# Binder side chains at a helix and loop surface of a bacterial DNA repair methyltransferase

The target is a methylated-DNA--protein-cysteine methyltransferase from Bacillota, possibly one domain of the full protein, and the binder is a minibinder of 79 residues.

Target sequence: MFYRANYQSPLGKIVLLSDHQALYGVWFEQQRHFGANYNLDAASSSVPRILEQTQQWLDAYFAGQRPTSTKLVVKLMGTIFQRQVWTLIQQVPYGKCWSYQQLAVKLQQRYGHKTAPRAIGNAVGRNPLSVIIPCHRIVASNGNLTGYAGGLEKKRALLALEGWNQQLLQQDRIY

Starting binder sequence: MKKFDFELSERLEKILEEHGYSYEGELTIEIVFDLLIGLGKDKKEELEKAKSEEEKKKIKENYYKRRNALIKFYQKRNQ

Folding the sequences together gives this model.
């Protein structure tokens, strides 16, 4: 059985999805790939502890703290490749960024994949746990933000919260 | 001139002063984030002094009320 809750963030409404134990989804309303393939309308509006914990995590994050995601039990539903990409993105530290090229190198090193940049970009864009899996920290090798499922405005704001230079961010780049 | 729907702590007033915010000027996401950080610090300090679970619950409720008012205030001005 799935549970759904809303969270009001400074960047707009976020929809949360879980079962009784694990977090399955975190989406900005109207982002690309919102809700993935889940039937959000069938989810219960009761708020299990995992959704309360997720709301508390988001509170801490948007207050400029660095909450650890290891306290949140997550369930990543996707292809093996997608899950490998998302698992690596979870390793990008707060206030740091990796490039798509660095992500490709790490996929090769850890899993033995040679993977086209388009496939990596597609997996990054289908991140089921916005903010918590920090795909906003994935940028082009030249520092260009390129894109974000929630839109570049949200990506700029998240990176600014994490300490990146705002004048460069207004130019859609970190360096 | 519209003000926030809650009384600002000394910490939050100082944050607005440091940004030069006049209530008729632009409310930027940077100011909003600094205010949210300040609200979190106020909550932490109040919880450290709290003597009962009932008092802690009230402190948390007040925090969420003020947080939501701040976000609503920001969204209304950027609509």

The site on the target combines three kinds of surface. Helices supply Glu52, Gln55, Asp59, Phe62, Ala63, Leu161 and Gln166; a strand edge supplies Tyr7 and Gln8; loops supply Ser9, Pro10, Leu11, Gly12, Gly64 and Gln65. The starting binder meets it with its second and third helices. From helix 2, Ile29, Phe33, Leu36 and Ile37 make mostly nonpolar contacts, and from helix 3, Tyr64 and Arg67 reach Asp59 while Ile71 lies against Ser9 and Pro10.

Structures and binding effects alike are computed, the latter from how a structure prediction model scores the interface; nothing here is measured. Each mutant is compared with the current lead, which at first is the starting design.

## Arginine 67 to histidine

Put simply, arginine 67 to histidine is predicted to make this binder stick to the target less tightly. The starting design remains the current lead. In it, Arg67 on helix 3 does several jobs: it hydrogen-bonds to the target's Tyr7 and lies against it, hydrogen-bonds to the backbone of Gln8, and forms a salt bridge with Asp59. The model does not place the mutant's interface with confidence, so the fate of these contacts is unclear. Histidine is shorter and carries less positive charge, which probably weakens the pairing with Asp59.

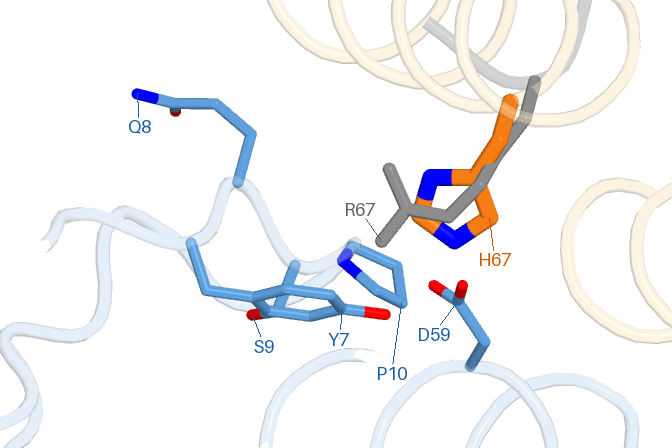
Close-up of arginine 67 to histidine, with the old side chain gray, the new one orange, and the target's Tyr7, Gln8, Ser9, Pro10 and Asp59 blue. In every panel, a dashed line is a polar contact in that particular model; the discussion ignores those that don't recur across predictions.

## Phenylalanine 33 to valine

It seems that the phenylalanine 33 to valine variant binds the target less strongly than the running best, as far as the model can predict. The replacement is not kept. Phe33 on helix 2 rests against the target's Pro10 and Leu161, a nonpolar patch. Valine is also nonpolar but much smaller, so it may cover less of that patch in this setting. The mutant's own contacts cannot be read, as its predicted pose is uncertain.

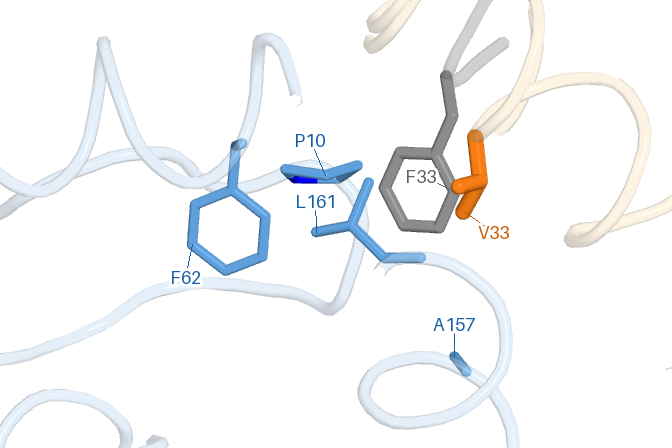
Close-up of phenylalanine 33 to valine, with the target's Pro10, Phe62, Ala157 and Leu161.

## Isoleucine 37 to asparagine

Once the isoleucine 37 to asparagine variant is adopted, the binder is predicted to bind the target more tightly. This mutant becomes the current lead. Ile37 on helix 2 sits against the target's Ala63 and Gly64; Asn37 instead hydrogen-bonds through its side chain to the backbone of Ala63. A polar side chain probably suits this spot because it can satisfy exposed backbone, which isoleucine cannot.

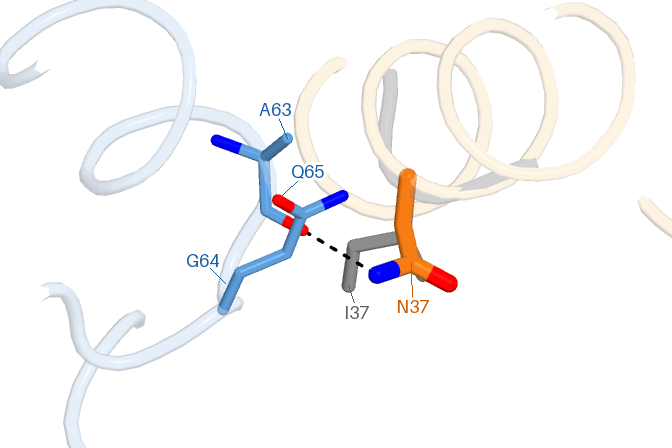
Close-up of isoleucine 37 to asparagine, with the target's Ala63, Gly64 and Gln65.

## Glutamate 30 to glutamine, leucine 36 to glutamate and isoleucine 71 to methionine

In terms of binding the target, glutamate 30 to glutamine, leucine 36 to glutamate and isoleucine 71 to methionine together presumably make the binder far inferior to the running best. The current lead, with Asn37, stands. There, Glu30 lies against the target's Gln166, Leu36 against Pro10, and Ile71 against Ser9 and Pro10. None of the three new side chains has a reliable predicted position. Placing a charged glutamate where leucine meets proline is a plausible liability, but the replacements come together and the loss cannot be assigned to any one of them.

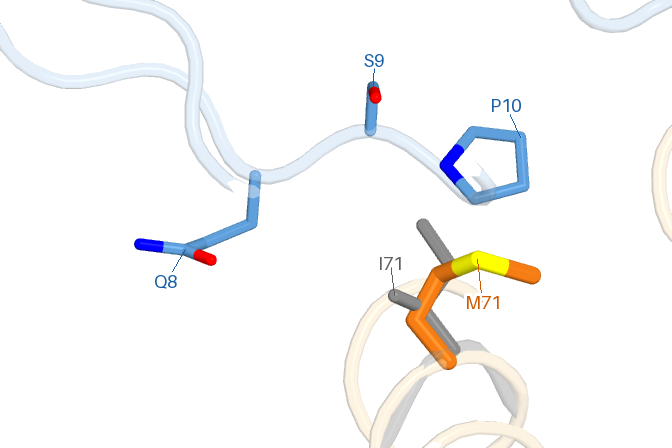
Close-up of isoleucine 71 to methionine from the triple mutant, laid onto the earlier design's pose, with the target's Gln8, Ser9 and Pro10.

## Arginine 67 to histidine, with asparagine 37 present

Put simply, arginine 67 to histidine, now beside Asn37, is predicted to make this binder stick to the target much less tightly. The current lead keeps Arg67. The contacts at stake are those seen before: Tyr7, the backbone of Gln8, and the salt bridge with Asp59. Again the mutant's pose is not predicted confidently. The weaker positive charge of histidine remains the likeliest reason, and Asn37 does not compensate for it.

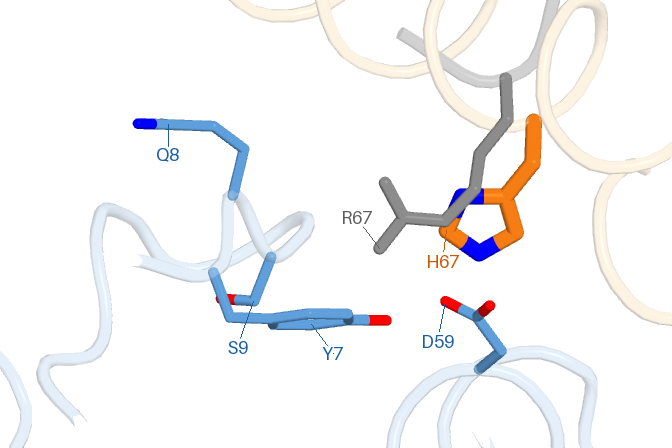
Close-up of arginine 67 to histidine in the Asn37 design, with the target's Tyr7, Gln8, Ser9 and Asp59.

## Asparagine 37 to aspartate

It seems that the asparagine 37 to aspartate variant binds the target far less strongly than the running best, by the model's estimate. Asn37 stays. Its hydrogen bond to the backbone of Ala63 is the contact at risk, and the model offers no dependable view of what Asp37 does in its place. The two side chains are nearly the same size, so the negative charge of aspartate is the probable difficulty.

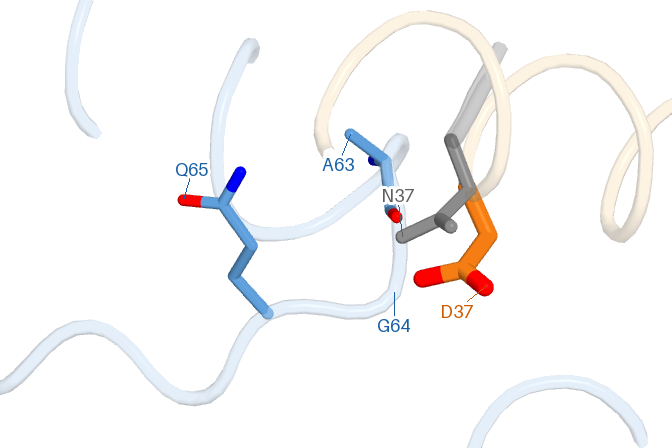
Close-up of asparagine 37 to aspartate, with the target's Ala63, Gly64 and Gln65.

## Phenylalanine 33 to leucine

Once the phenylalanine 33 to leucine variant is adopted, the binder is expected to bind the target much more loosely. The current lead retains Phe33, which now touches Ala157 as well as Pro10 and Leu161. Leucine is nonpolar too, but it lacks the aromatic ring, and here that ring may matter beyond simple hydrophobicity. Where Leu33 settles is not confidently predicted.

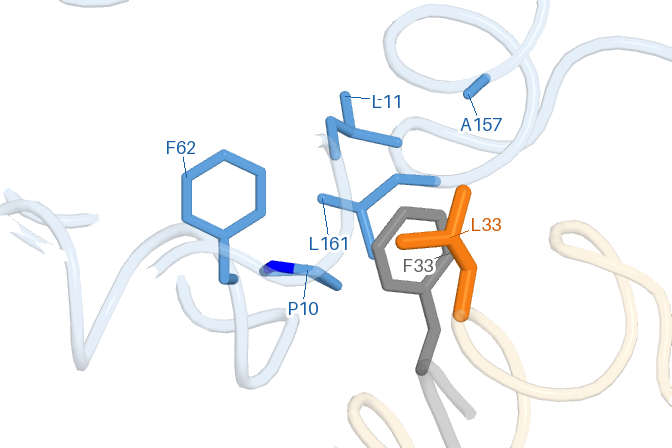
Close-up of phenylalanine 33 to leucine, with the target's Pro10, Leu11, Phe62, Ala157 and Leu161.

## Phenylalanine 33 to tryptophan

In terms of binding the target, phenylalanine 33 to tryptophan presumably makes the binder far inferior to the running best. Phe33 is kept once more. Tryptophan preserves the aromatic character facing Pro10, Ala157 and Leu161 but is bulkier, so a lack of room is a reasonable suspicion. The uncertain pose of the mutant leaves that suspicion unconfirmed.

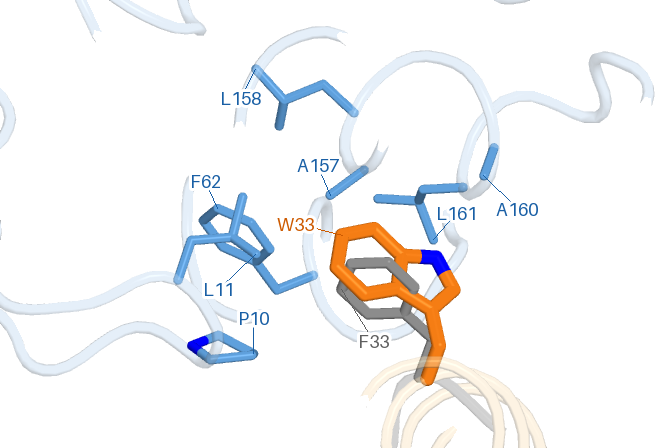
Close-up of phenylalanine 33 to tryptophan, with the target's Pro10, Leu11, Phe62, Ala157, Leu158, Ala160 and Leu161.

## Phenylalanine 33 to valine, arginine 67 to histidine and glutamine 75 to histidine

Put simply, phenylalanine 33 to valine, arginine 67 to histidine and glutamine 75 to histidine together are predicted to make this binder stick to the target more tightly. All three replacements are carried forward into the new current lead.

Val33 touches Ala63 and Leu161, giving up Pro10 and Ala157. His67 still lies against Tyr7 and hydrogen-bonds to the backbone of Gln8, but loses the hydrogen bond to Tyr7 and the salt bridge with Asp59. At position 75, a side-chain hydrogen bond moves from the backbone of Ser9 to that of Pro10. Around them, Val32 gains contact with Pro10, Leu36 with Ala63 and Tyr63 with Asp59, while Ile29 leaves Leu11 and Glu30 leaves Gln166.

Valine 33 and histidine 67 each score worse when tried alone in earlier leads, and histidine 75 is never tried alone. The gain therefore belongs to the combination, and the contacts do not show which part of it matters most.

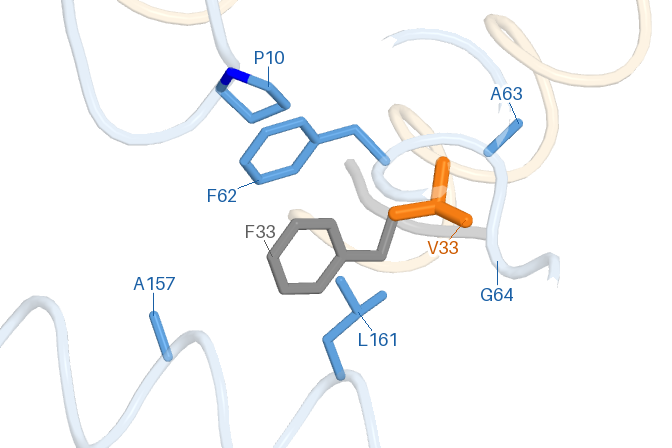
Close-up of phenylalanine 33 to valine from the triple mutant, with the target's Pro10, Phe62, Ala63, Gly64, Ala157 and Leu161.

## Asparagine 68 to isoleucine

It seems that the asparagine 68 to isoleucine variant binds the target far less strongly than the running best, according to the prediction. Asn68 remains. On helix 3 it rests against the target's Gln8, a polar side chain, and isoleucine offers that neighbor no polar group. This mismatch is a likely cause, although the mutant's pose is too uncertain to show it.

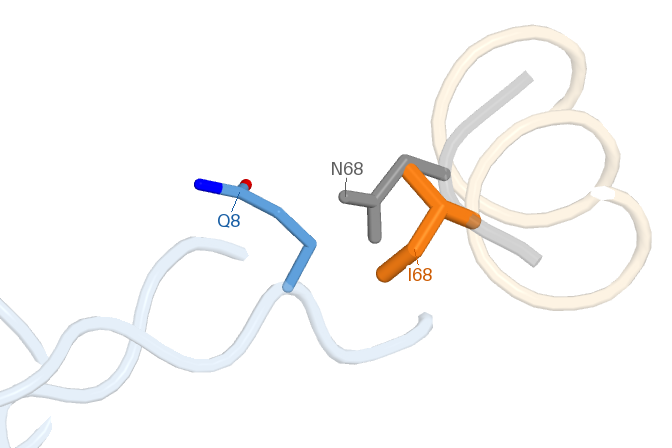
Close-up of asparagine 68 to isoleucine, with the target's Gln8.

## Tyrosine 64 to arginine

Once the tyrosine 64 to arginine variant is adopted, the binder is predicted to bind the target far more tightly. This mutant becomes the current lead. Tyr64 on helix 3 both hydrogen-bonds to the target's Asp59 and lies against it; Arg64 forms a salt bridge with the same residue, while neighboring Tyr63 loses its contact there. Opposite charges offer the simplest explanation: Arg64 restores to Asp59 the kind of partner that it lacks once position 67 is histidine.

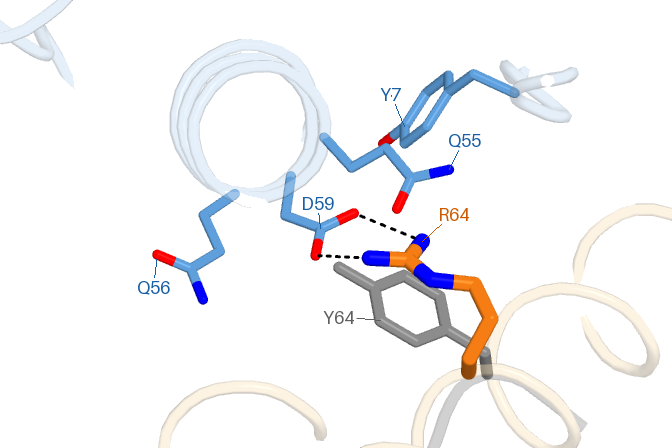
Close-up of tyrosine 64 to arginine, with the target's Tyr7, Gln55, Gln56 and Asp59.

## Lysine 60 to arginine

In terms of binding the target, lysine 60 to arginine presumably makes the binder on par with the running best. The replacement is not carried forward, and Lys60 stays. Lys60 forms a salt bridge with the target's Glu52, whereas Arg60 makes only a marginal contact with Gln56. Since losing the salt bridge costs little in the prediction, that bridge probably contributes modestly.

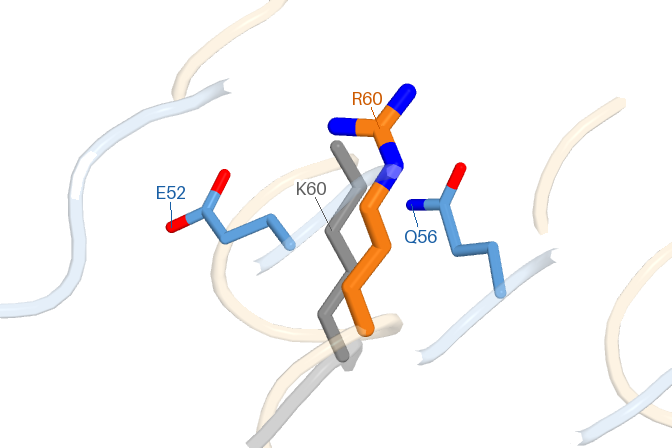
Close-up of lysine 60 to arginine, with the target's Glu52 and Gln56.

## Asparagine 37 to leucine

Put simply, asparagine 37 to leucine is predicted to make this binder stick to the target much less tightly. Asn37 is retained, along with its hydrogen bond to the backbone of Ala63. Leucine is similar in size but nonpolar and cannot make such a bond, which probably explains the loss. The model gives no trustworthy placement for Leu37.

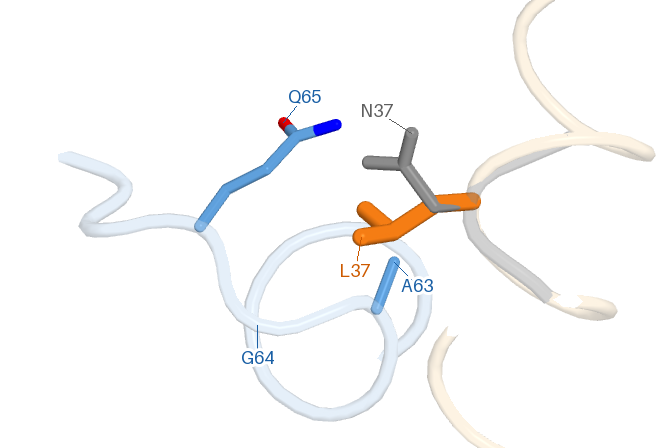
Close-up of asparagine 37 to leucine, laid onto the earlier design's pose, with the target's Ala63, Gly64 and Gln65.

## Tyrosine 74 to aspartate

It seems that the tyrosine 74 to aspartate variant binds the target far less strongly than the running best, in the model's reckoning. Tyr74 is kept. From helix 3 its ring lies against the target's Pro10. Aspartate is small and charged, a poor substitute for an aromatic surface beside proline, though its actual position is not resolved with confidence.

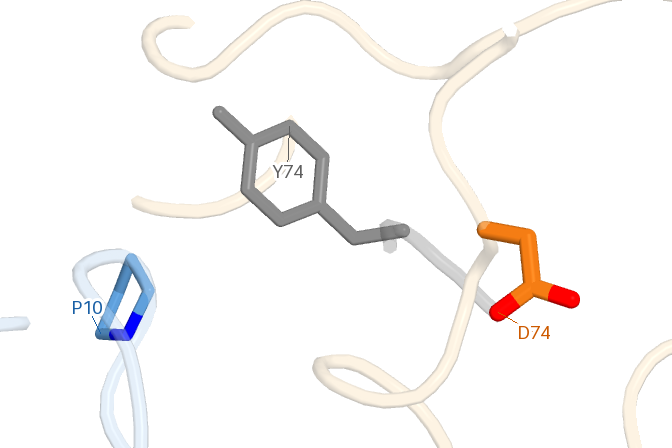
Close-up of tyrosine 74 to aspartate, laid onto the earlier design's pose, with the target's Pro10.

## Tyrosine 74 to methionine

Once the tyrosine 74 to methionine variant is adopted, the binder is expected to bind the target much more loosely. The current lead again keeps Tyr74 against Pro10. Methionine is nonpolar and fairly large, so the missing aromatic ring is the likeliest reason, even though the mutant's pose is uncertain.

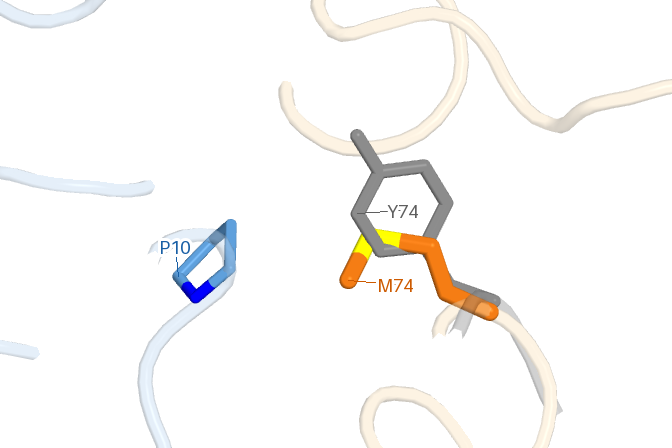
Close-up of tyrosine 74 to methionine, with the target's Pro10.

## The final design

The best design overall is the tyrosine 64 to arginine mutant, which also carries Val33, Asn37, His67 and His75. It is predicted to bind far more strongly than the starting design, with a confidently modelled interface.

Final binder sequence: MKKFDFELSERLEKILEEHGYSYEGELTIEIVVDLLNGLGKDKKEELEKAKSEEEKKKIKENYRKRHNALIKFYHKRNQ

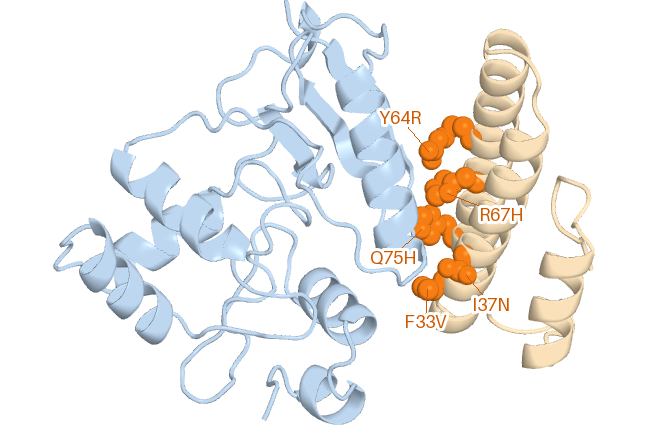
The whole final complex, with the target pale blue, the binder pale orange, and the side chains that differ from the start shown as orange spheres.

## What this target wants from a binder

The predictions favor a nonpolar helix 2 face against Pro10, Phe62, Ala63 and Leu161, supplied in the final design by Ile29, Val32, Val33 and Leu36. Position 33 depends on its surroundings: phenylalanine outperforms leucine and tryptophan in one lead and valine in another, yet valine is accepted together with His67 and His75. Position 37 calls for a neutral polar side chain; asparagine reaches the backbone of Ala63, while isoleucine, leucine and aspartate all fare worse.

On helix 3, the predictions favor a positive charge facing Asp59. Arginine at 64 provides it in the final design, as arginine at 67 does at the start. Histidine at 67 is disfavored alone but tolerated in the combination, where it keeps its contacts with Tyr7 and Gln8. Position 74 wants an aromatic ring against Pro10, and neither aspartate nor methionine replaces tyrosine. Position 68 favors asparagine over isoleucine beside Gln8, and position 60 accepts either lysine or arginine.

Ile71 and His75 complete the contacts around the loop at Ser9 and Pro10, but neither is tested in isolation. The things to avoid are a negative charge at 37 or 74 and a nonpolar side chain at 37 or 68. Glutamate at 36 is also suspect, though it is tried only alongside two other replacements.